Interviewer: The target is a DUF4440 domain-containing protein from Paracoccaceae, with this sequence: MTEYQKWLDTISASYKDGDYDTYVECFELPFTVITNTANILVTEKDELRAGFDALCHMLRGEGITDSIRIASNVRNLGPNLMIGRYDTHLLRGANRVFDPLLSATTLRRSPDGQWRACSFTLDLGNAQWPFYTLMLPQTSATIVAA

The starting minibinder is: MEERKEQAIRQLYRQADFYRIFLRSFAKNRSGSSRASFDRRKAQAQSMFEEQVREVAAEFGLSDDEIRALLRRLQ

A model of the two together, with the target as the first chain:
């Protein structure tokens, strides 16, 4: 769990600090994003940068000061592969502002010893990575309707 | 129903804005080798957004004017 949570903490800090240089090293390329409706292959660092910039911009526009990622159900599948689930909590100062977003991520240990994400899975309706999960209203299921 | 429809429409506008910011940032940071990647991502974003608009339209009964306004947002 410690390595998985350390990876999550690094991602969380990178968004808070706007630190793309740290963020980019947390991924292997290519990596896959899986949603309810799509498989999306991310192949280039420019795509990572664009997603990072867009997400940082949207977080700032919502007044979000922190995003906290907490791991659950982490399993090592071997010495160089682990999978886990995590909840993302978005905060304005000390207050959580949206329902937590559940994600799953697989980490692979690279030859240099660093753990990098190779896939993400998000239980989102018609959302496509990296896009709309931060737009859900707090405690409302508005986009999913009744 | 009307309150939920309005929130769904607001979410679509936010998503279109996210796509526009993403594409703008990608275009700014592109190398020559990224031009085909940009075109692919732009087409993908347009297709995915159109699908999202169709889903909301089917659930809440969007007018033609509402649909056109949403789709124009990503152009």
């Amino acid at each position: 769990m410690t390595e998985y949570q350390k990876w999550l903490d690094t991602i969380s800090a990178s968004y808070k600090d706007g630190d793309y240089d740290t963020y980019v090293e947390c991924f292997e390329l290519p990596f896959t994003v899986i949603t309810n409706t799509a498989n999306i292959l991310v192949t280039e660092k420019d795509e990572l940068r664009a997603g990072f910039d867009a997400l940082c911009h949207m977080l700032r526009g919502e007044g979000i000061t922190d995003s906290i990622r907490i791991a659950s159900n982490v399993r090592n599948l071997g010495p160089n592969l682990m999978i886990g689930r995590y909840d993302t909590h978005l905060l304005r100062g000390a207050n959580r502002v949206f329902d937590p977003l559940l994600s799953a991520t697989t980490l692979r240990r690279s030859p240099d010893g660093q753990w990098r994400a190779c896939s993400f899975t998000l239980d989102l309706g018609n959302a496509q990575w990296p896009f709309y999960t931060l737009m859900l209203p707090q405690t409302s299921a508005t986009i999913v309707a009744a | 129903m009307e309150e939920r429809k309005e929130q769904a429409i607001r979410q679509l506008y936010r998503q279109a804005d996210f796509y526009r910011i993403f594409l703008r940032s990608f275009a700014k940071n592109r190398s020559g080798s990224s031009r085909a990647s940009f075109d692919r991502r732009k087409a993908q974003a347009q297709s995915m957004f159109e699908e999202q608009v169709r889903e909301v339209a089917a659930e809440f009964g969007l007018s033609d004017d509402e649909i056109r306004a949403l789709l124009r947002r990503l152009q």

Designer: Every structure and outcome here is a computed prediction, and none rests on a binding measurement.

Interviewer: What comes of Q to M at position 15, I to V at 21 and F to Y at 26, all in the binder's first helix?

Designer: The variant is predicted to improve binding and becomes the working design. Y26 still lies against the target's D46 and E47, reaches A50, and donates a hydrogen bond to E44, which phenylalanine cannot do. V21 keeps isoleucine's contacts with target A54 and H57, while M15 gives up glutamine's contact with target Y132. The new hydrogen bond may help, but the pose shifts and no replacement is isolated.

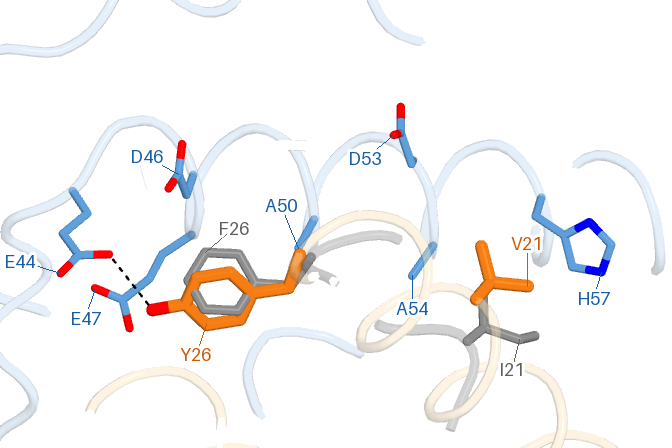
F to Y at position 26 and I to V at 21 near target E44, D46, E47, A54 and H57, with old side chains gray, new ones orange and target residues blue. The close-ups each come from a single predicted structure, whose polar contacts are dashed; only those that persist from model to model count as bonds in the text.

Interviewer: What about N to E at position 29, with S to N at 37 in the second helix?

Designer: The score is about level, so the working design stays. N37 gains a hydrogen bond to target E47, but E29 brings a negative charge beside target D46. The two effects may cancel.

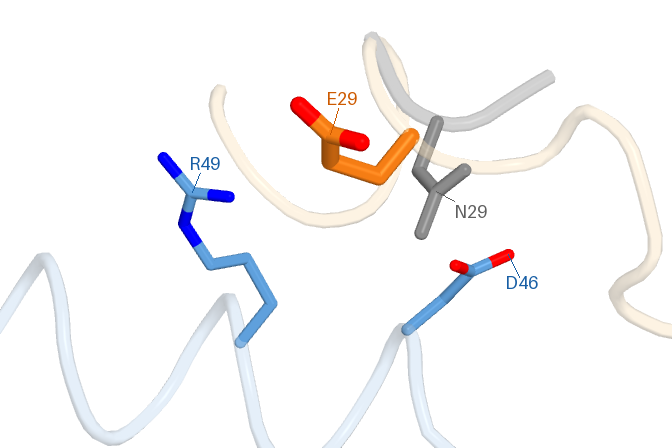
N to E at position 29, with target D46 and R49.

Interviewer: And F to I at position 18, with N to R at 29?

Designer: That is inferior by the score. Binder F18 rests on the target's A54, L55, M58 and F131; the smaller isoleucine loses L55 and F131, though it finds L134. R29 makes a salt bridge with target D53 but sits near the positive R49. Poorer hydrophobic packing is a plausible cause.

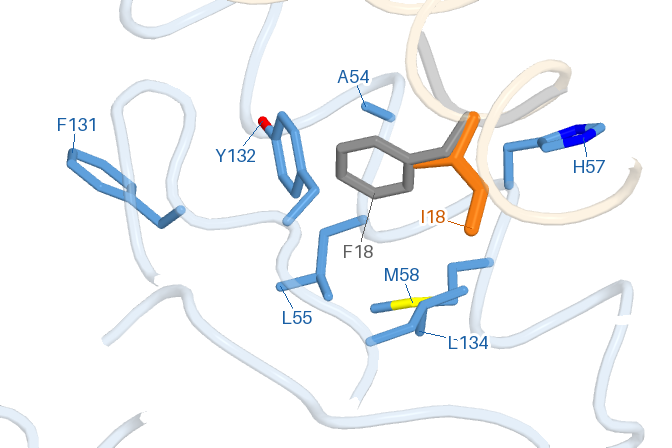
F to I at position 18, with target A54, L55, M58, F131 and L134.

Interviewer: Suppose V goes to S at position 21, and R to Q at 41.

Designer: The model finds this less likely to bind. Serine loses valine's contact with target H57, and Q41 reduces a salt bridge with target E47 to a neutral hydrogen bond. Either loss could matter.

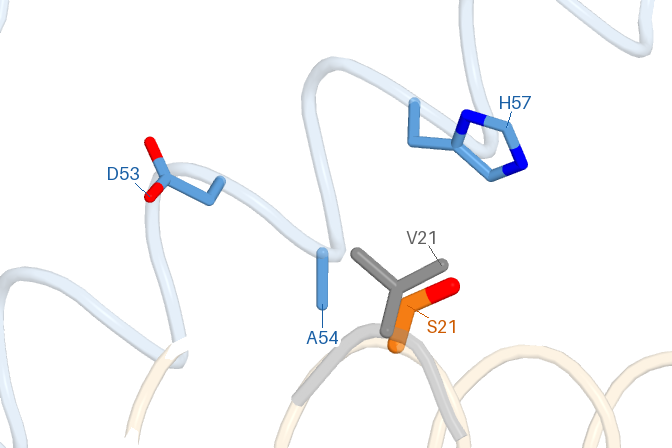
V to S at position 21, with target D53, A54 and H57.

Interviewer: Take F to M at position 18, F to E at 22, and S to F at 33, in the loop.

Designer: Together they are predicted to be very harmful, and the model cannot place the binder reliably. Two aromatic rings disappear, including the one over the target's A50 and G51. A glutamate there would probably be a poor match for a nonpolar patch flanked by acids.

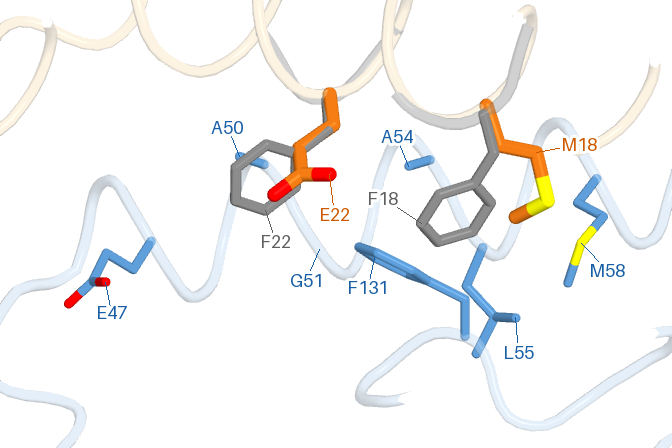
F to M at position 18 and F to E at 22, laid onto the earlier design's pose, with target A50, G51, A54 and M58.

Interviewer: How does D to Y at position 17 fare with F to W at 22?

Designer: It is far inferior by the score, with no trustworthy pose. The variant removes the aspartate that hydrogen-bonds to target H57 and enlarges the ring over target A50, but this pair alone cannot show which matters.

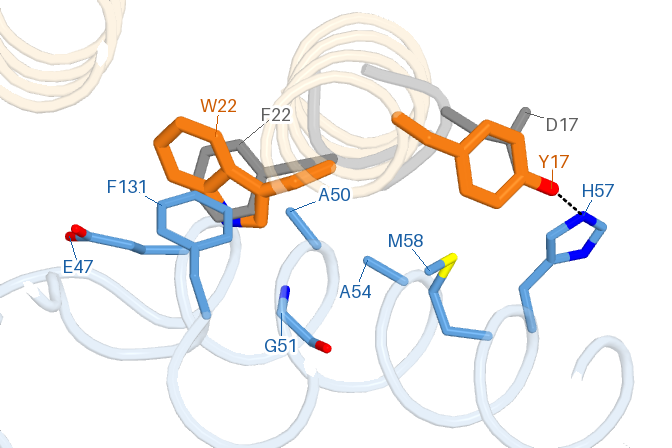
F to W at position 22 and D to Y at 17, with target A50, G51, A54 and H57.

Interviewer: What of M to S at position 15, V to P at 21 and G to Q at 32?

Designer: Binding is predicted to be badly impaired, and the binder's placement is uncertain. Proline lacks the backbone NH a helix needs, so it may distort the stretch facing target A54 and H57. The other replacements could contribute too.

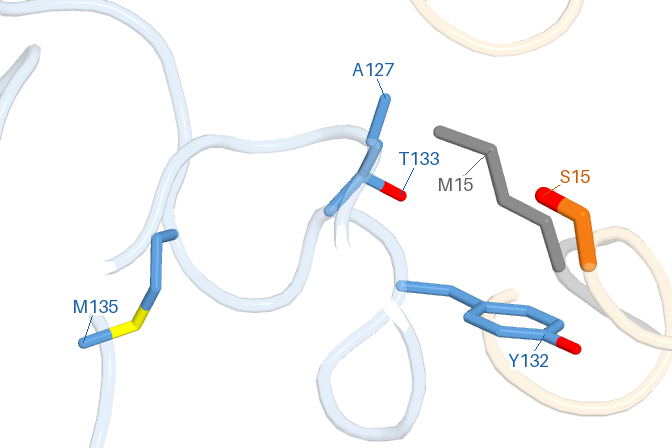
M to S at position 15, with target A127, Y132, T133 and M135.

Interviewer: Now F to W at position 22, with S to K at 37?

Designer: This variant is predicted to bind more tightly, and both replacements enter the working design. Phenylalanine covered the target's A50 and G51; the broader tryptophan spans E47, A50, A54 and L136. Serine only grazed target E44, whereas lysine forms a salt bridge with it. The gain comes despite binder F18 and Y19 leaving target F131. Since W22 is acceptable here, the earlier failure may owe more to Y17.

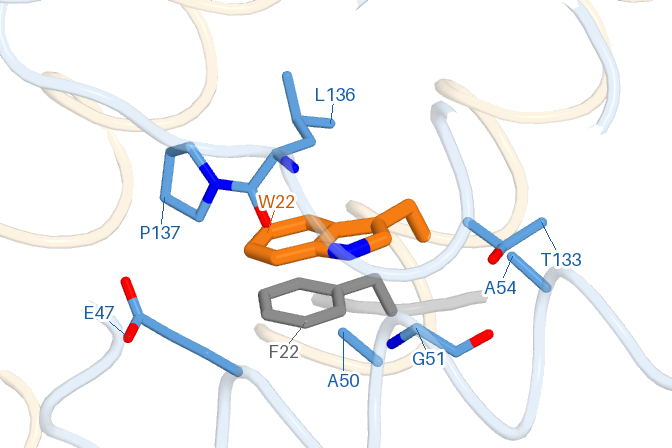
F to W at position 22, with target E47, A50, G51, A54 and L136.

Interviewer: Then W to Y at position 22, with Q to H at 52?

Designer: The prediction is weaker binding. Y22 keeps target A50 and finds G51, P130 and F131, but leaves E47, A54 and L136. H52 trades target A127 for M135. In the shifted pose, binder K37 loses its salt bridge to target E44, which may outweigh the new packing.

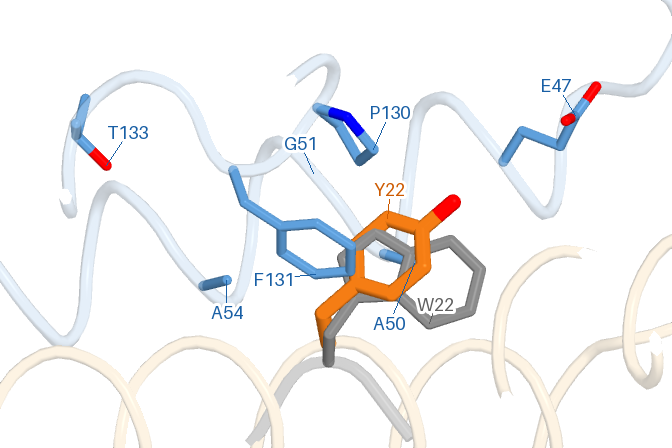
W to Y at position 22, with target E47, A50, G51, A54, P130 and F131.

Interviewer: What happens with Q to N at position 11 and V to I at 21?

Designer: By the model, it is less likely to bind. Isoleucine touches the same target residues as valine, A54 and H57, and position 11 only brushes the target either way. The contacts do not explain the drop.

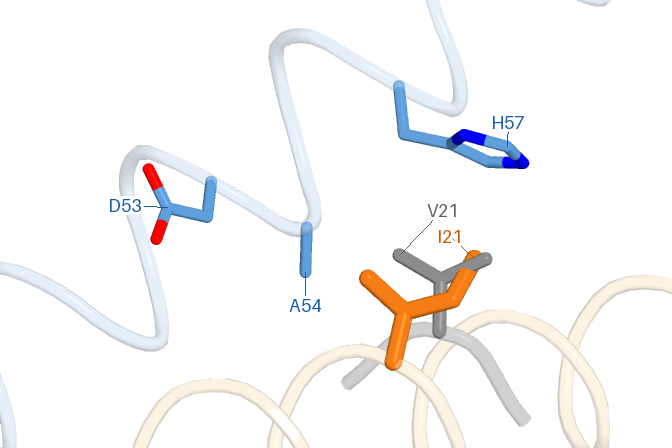
V to I at position 21, with target D53, A54 and H57.

Interviewer: And S to H at both positions 25 and 31?

Designer: That is predicted to be very harmful, leaving no dependable pose. Binder S25 fits against target A50 and hydrogen-bonds to D53, while S31 in the loop has a backbone hydrogen bond to target D46. Histidine may be too bulky for such close approaches.

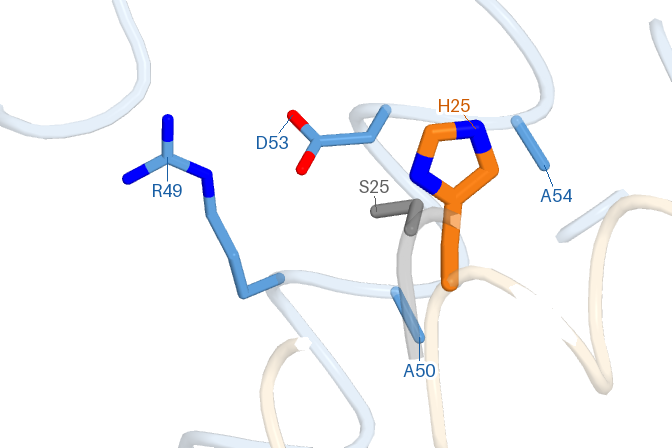
S to H at position 25, with target R49, A50, D53 and A54.

Interviewer: Consider F to L at position 18, with Q to E at 44.

Designer: The variant is far inferior by the score. Leucine keeps target M58 and gains L134, but loses A54, L55 and Y132. The binder's new glutamate forfeits a hydrogen bond to the backbone of target Q138. As the pose moves, binder Y26 and K37 both release target E44, so the damage appears to spread.

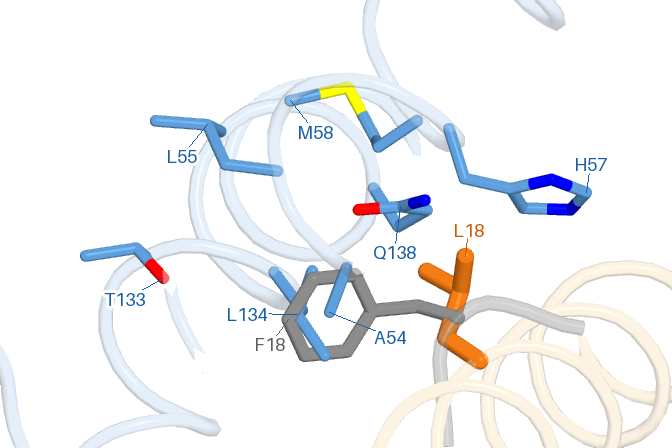
F to L at position 18, with target A54, L55, M58 and L134.

Interviewer: How about M to G at position 15 and A to L at 45?

Designer: Much weaker binding is predicted. In the working design, M15 now lies on target A127 and Y132; glycine hardly reaches Y132 and tends to destabilize helices. Binder A45 touches target L136, but leucine finds no lasting partner despite its size.

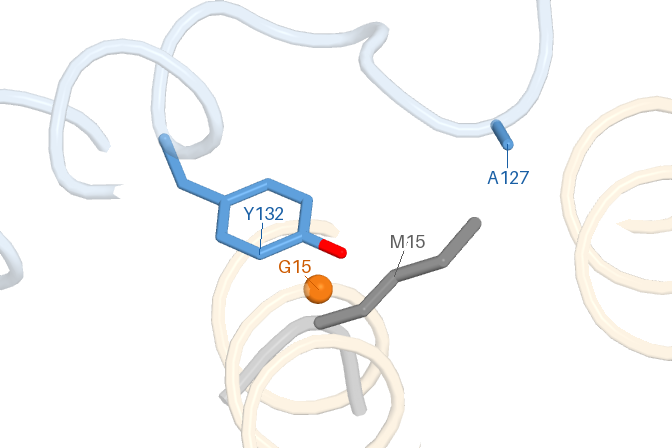
M to G at position 15, with target A127 and Y132.

Interviewer: What if M goes to Y at position 15, and R to H at 41?

Designer: The pair is predicted to impair binding. Y15 moves from target A127 and Y132 to T133. H41 hydrogen-bonds to target E47 but loses the salt bridge. That echoes Q41 and suggests that charge matters here, though neither replacement is isolated.

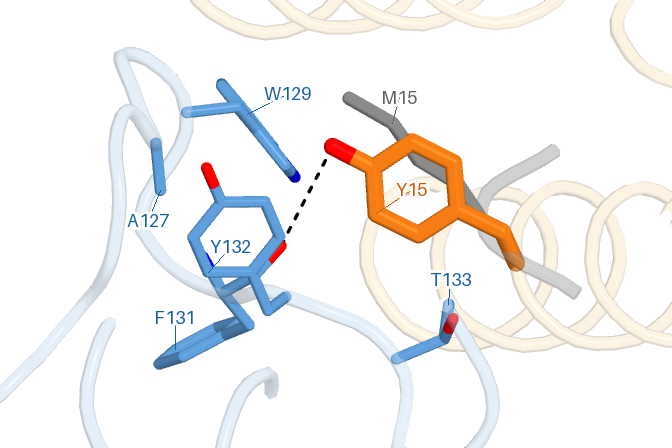
M to Y at position 15, with target A127, Y132 and T133.

Interviewer: And M to W at position 15, with V to S at 21?

Designer: This is much less likely to bind, by the model. W15 finds new partners in target F131, L134 and L136, and S21 keeps valine's contacts. But binder W22 leaves target A54, and Y26 and K37 lose target E44. The large ring may gain its contacts by pulling the binder out of position.

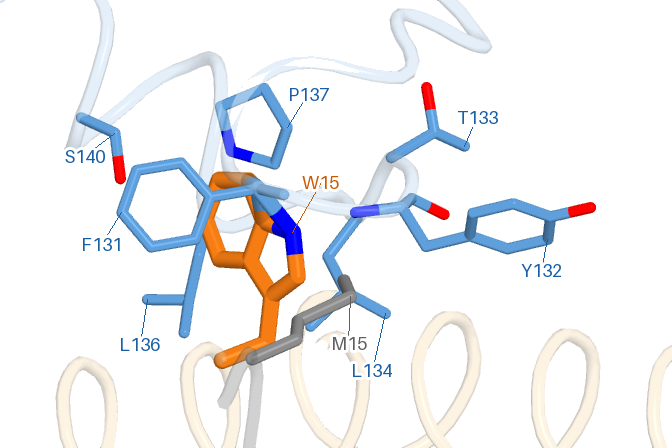
M to W at position 15, with target F131, Y132, L134 and L136.

Interviewer: What does F to Y at position 18 do, with Q to I at 44?

Designer: It is predicted to impair binding severely, and no convincing pose emerges. Tyrosine adds a hydroxyl where phenylalanine meets the nonpolar target residues A54, L55 and M58. Isoleucine cannot make glutamine's side-chain hydrogen bond to the target backbone. Either could be costly.

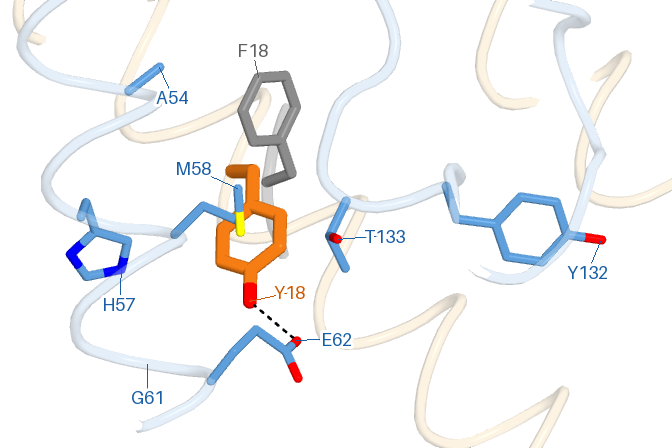
F to Y at position 18, with target A54, H57, M58 and Y132.

Interviewer: Take Y to M at position 19, with N to R at 29.

Designer: This is superior by the score and becomes the working design. Position 19 switches from target L136 to F131, and in the new pose binder F18 also reaches F131, W22 reaches P130 and R14 reaches M58. Where asparagine made only glancing contact, R29 forms a salt bridge with target D53, despite the nearby R49. Credit cannot be divided, but the result suggests that I18 was the liability in the earlier R29 variant.

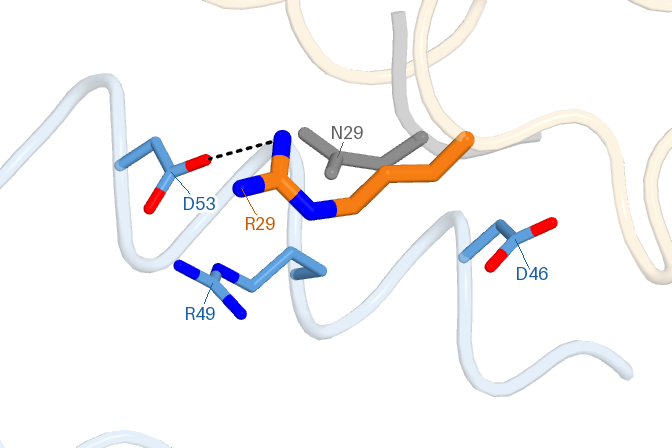
N to R at position 29, with target D46, R49 and D53.

Interviewer: What about F to Q at position 18, with S to K at 34?

Designer: The variant is predicted to bind far more weakly. Q18 hydrogen-bonds to the backbone of target A54 and Y132 but loses L55, F131 and T133. K34 touches target E44 without forming a salt bridge. The polar contacts apparently fail to make up for the ring's packing.

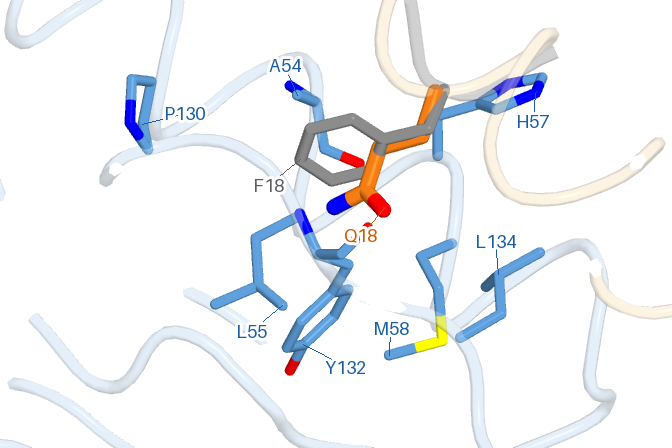
F to Q at position 18, with target A54, L55, M58 and Y132.

Interviewer: Which design is best overall?

Designer: The one carrying M15, M19, V21, W22, Y26, R29 and K37. It is far superior to the start by the score, and its predicted interface is confident. Its sequence is: MEERKEQAIRQLYRMADFMRVWLRSYAKRRSGSSRAKFDRRKAQAQSMFEEQVREVAAEFGLSDDEIRALLRRLQ

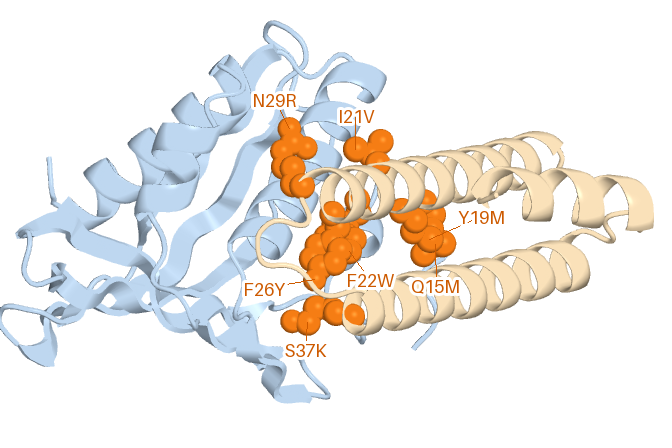
The whole final complex, with the target pale blue, the binder pale orange and side chains that differ from the start as orange spheres.

Interviewer: So what does this target want from a binder?

Designer: The predictions favor a hydrophobic center on the binder's first helix, with F18 against target A54, L55, M58 and F131, and W22 across A50, A54, P130 and F131. Flexible methionines at 15 and 19 meet target L134 and F131. Small side chains suit the closest approaches, with V21 at target A54 and H57, and S25 hydrogen-bonded to D53.

Around that center, they favor positive charges and hydrogen-bond donors facing the target's acids: Y26 to E44, K37 to E44 and E47, R41 to E47, R29 to D53 and R14 to E62. On the second helix, binder Q44 hydrogen-bonds to the backbone of target W129.

They disfavor replacing F18, removing the charge at 41, putting proline or glycine in the first helix, and placing large rings at 15 or 25. Replacements always come in groups here, so these preferences are inferences. Above all, the predictions caution against gaining a local contact while losing the central packing or the bonds to target E44.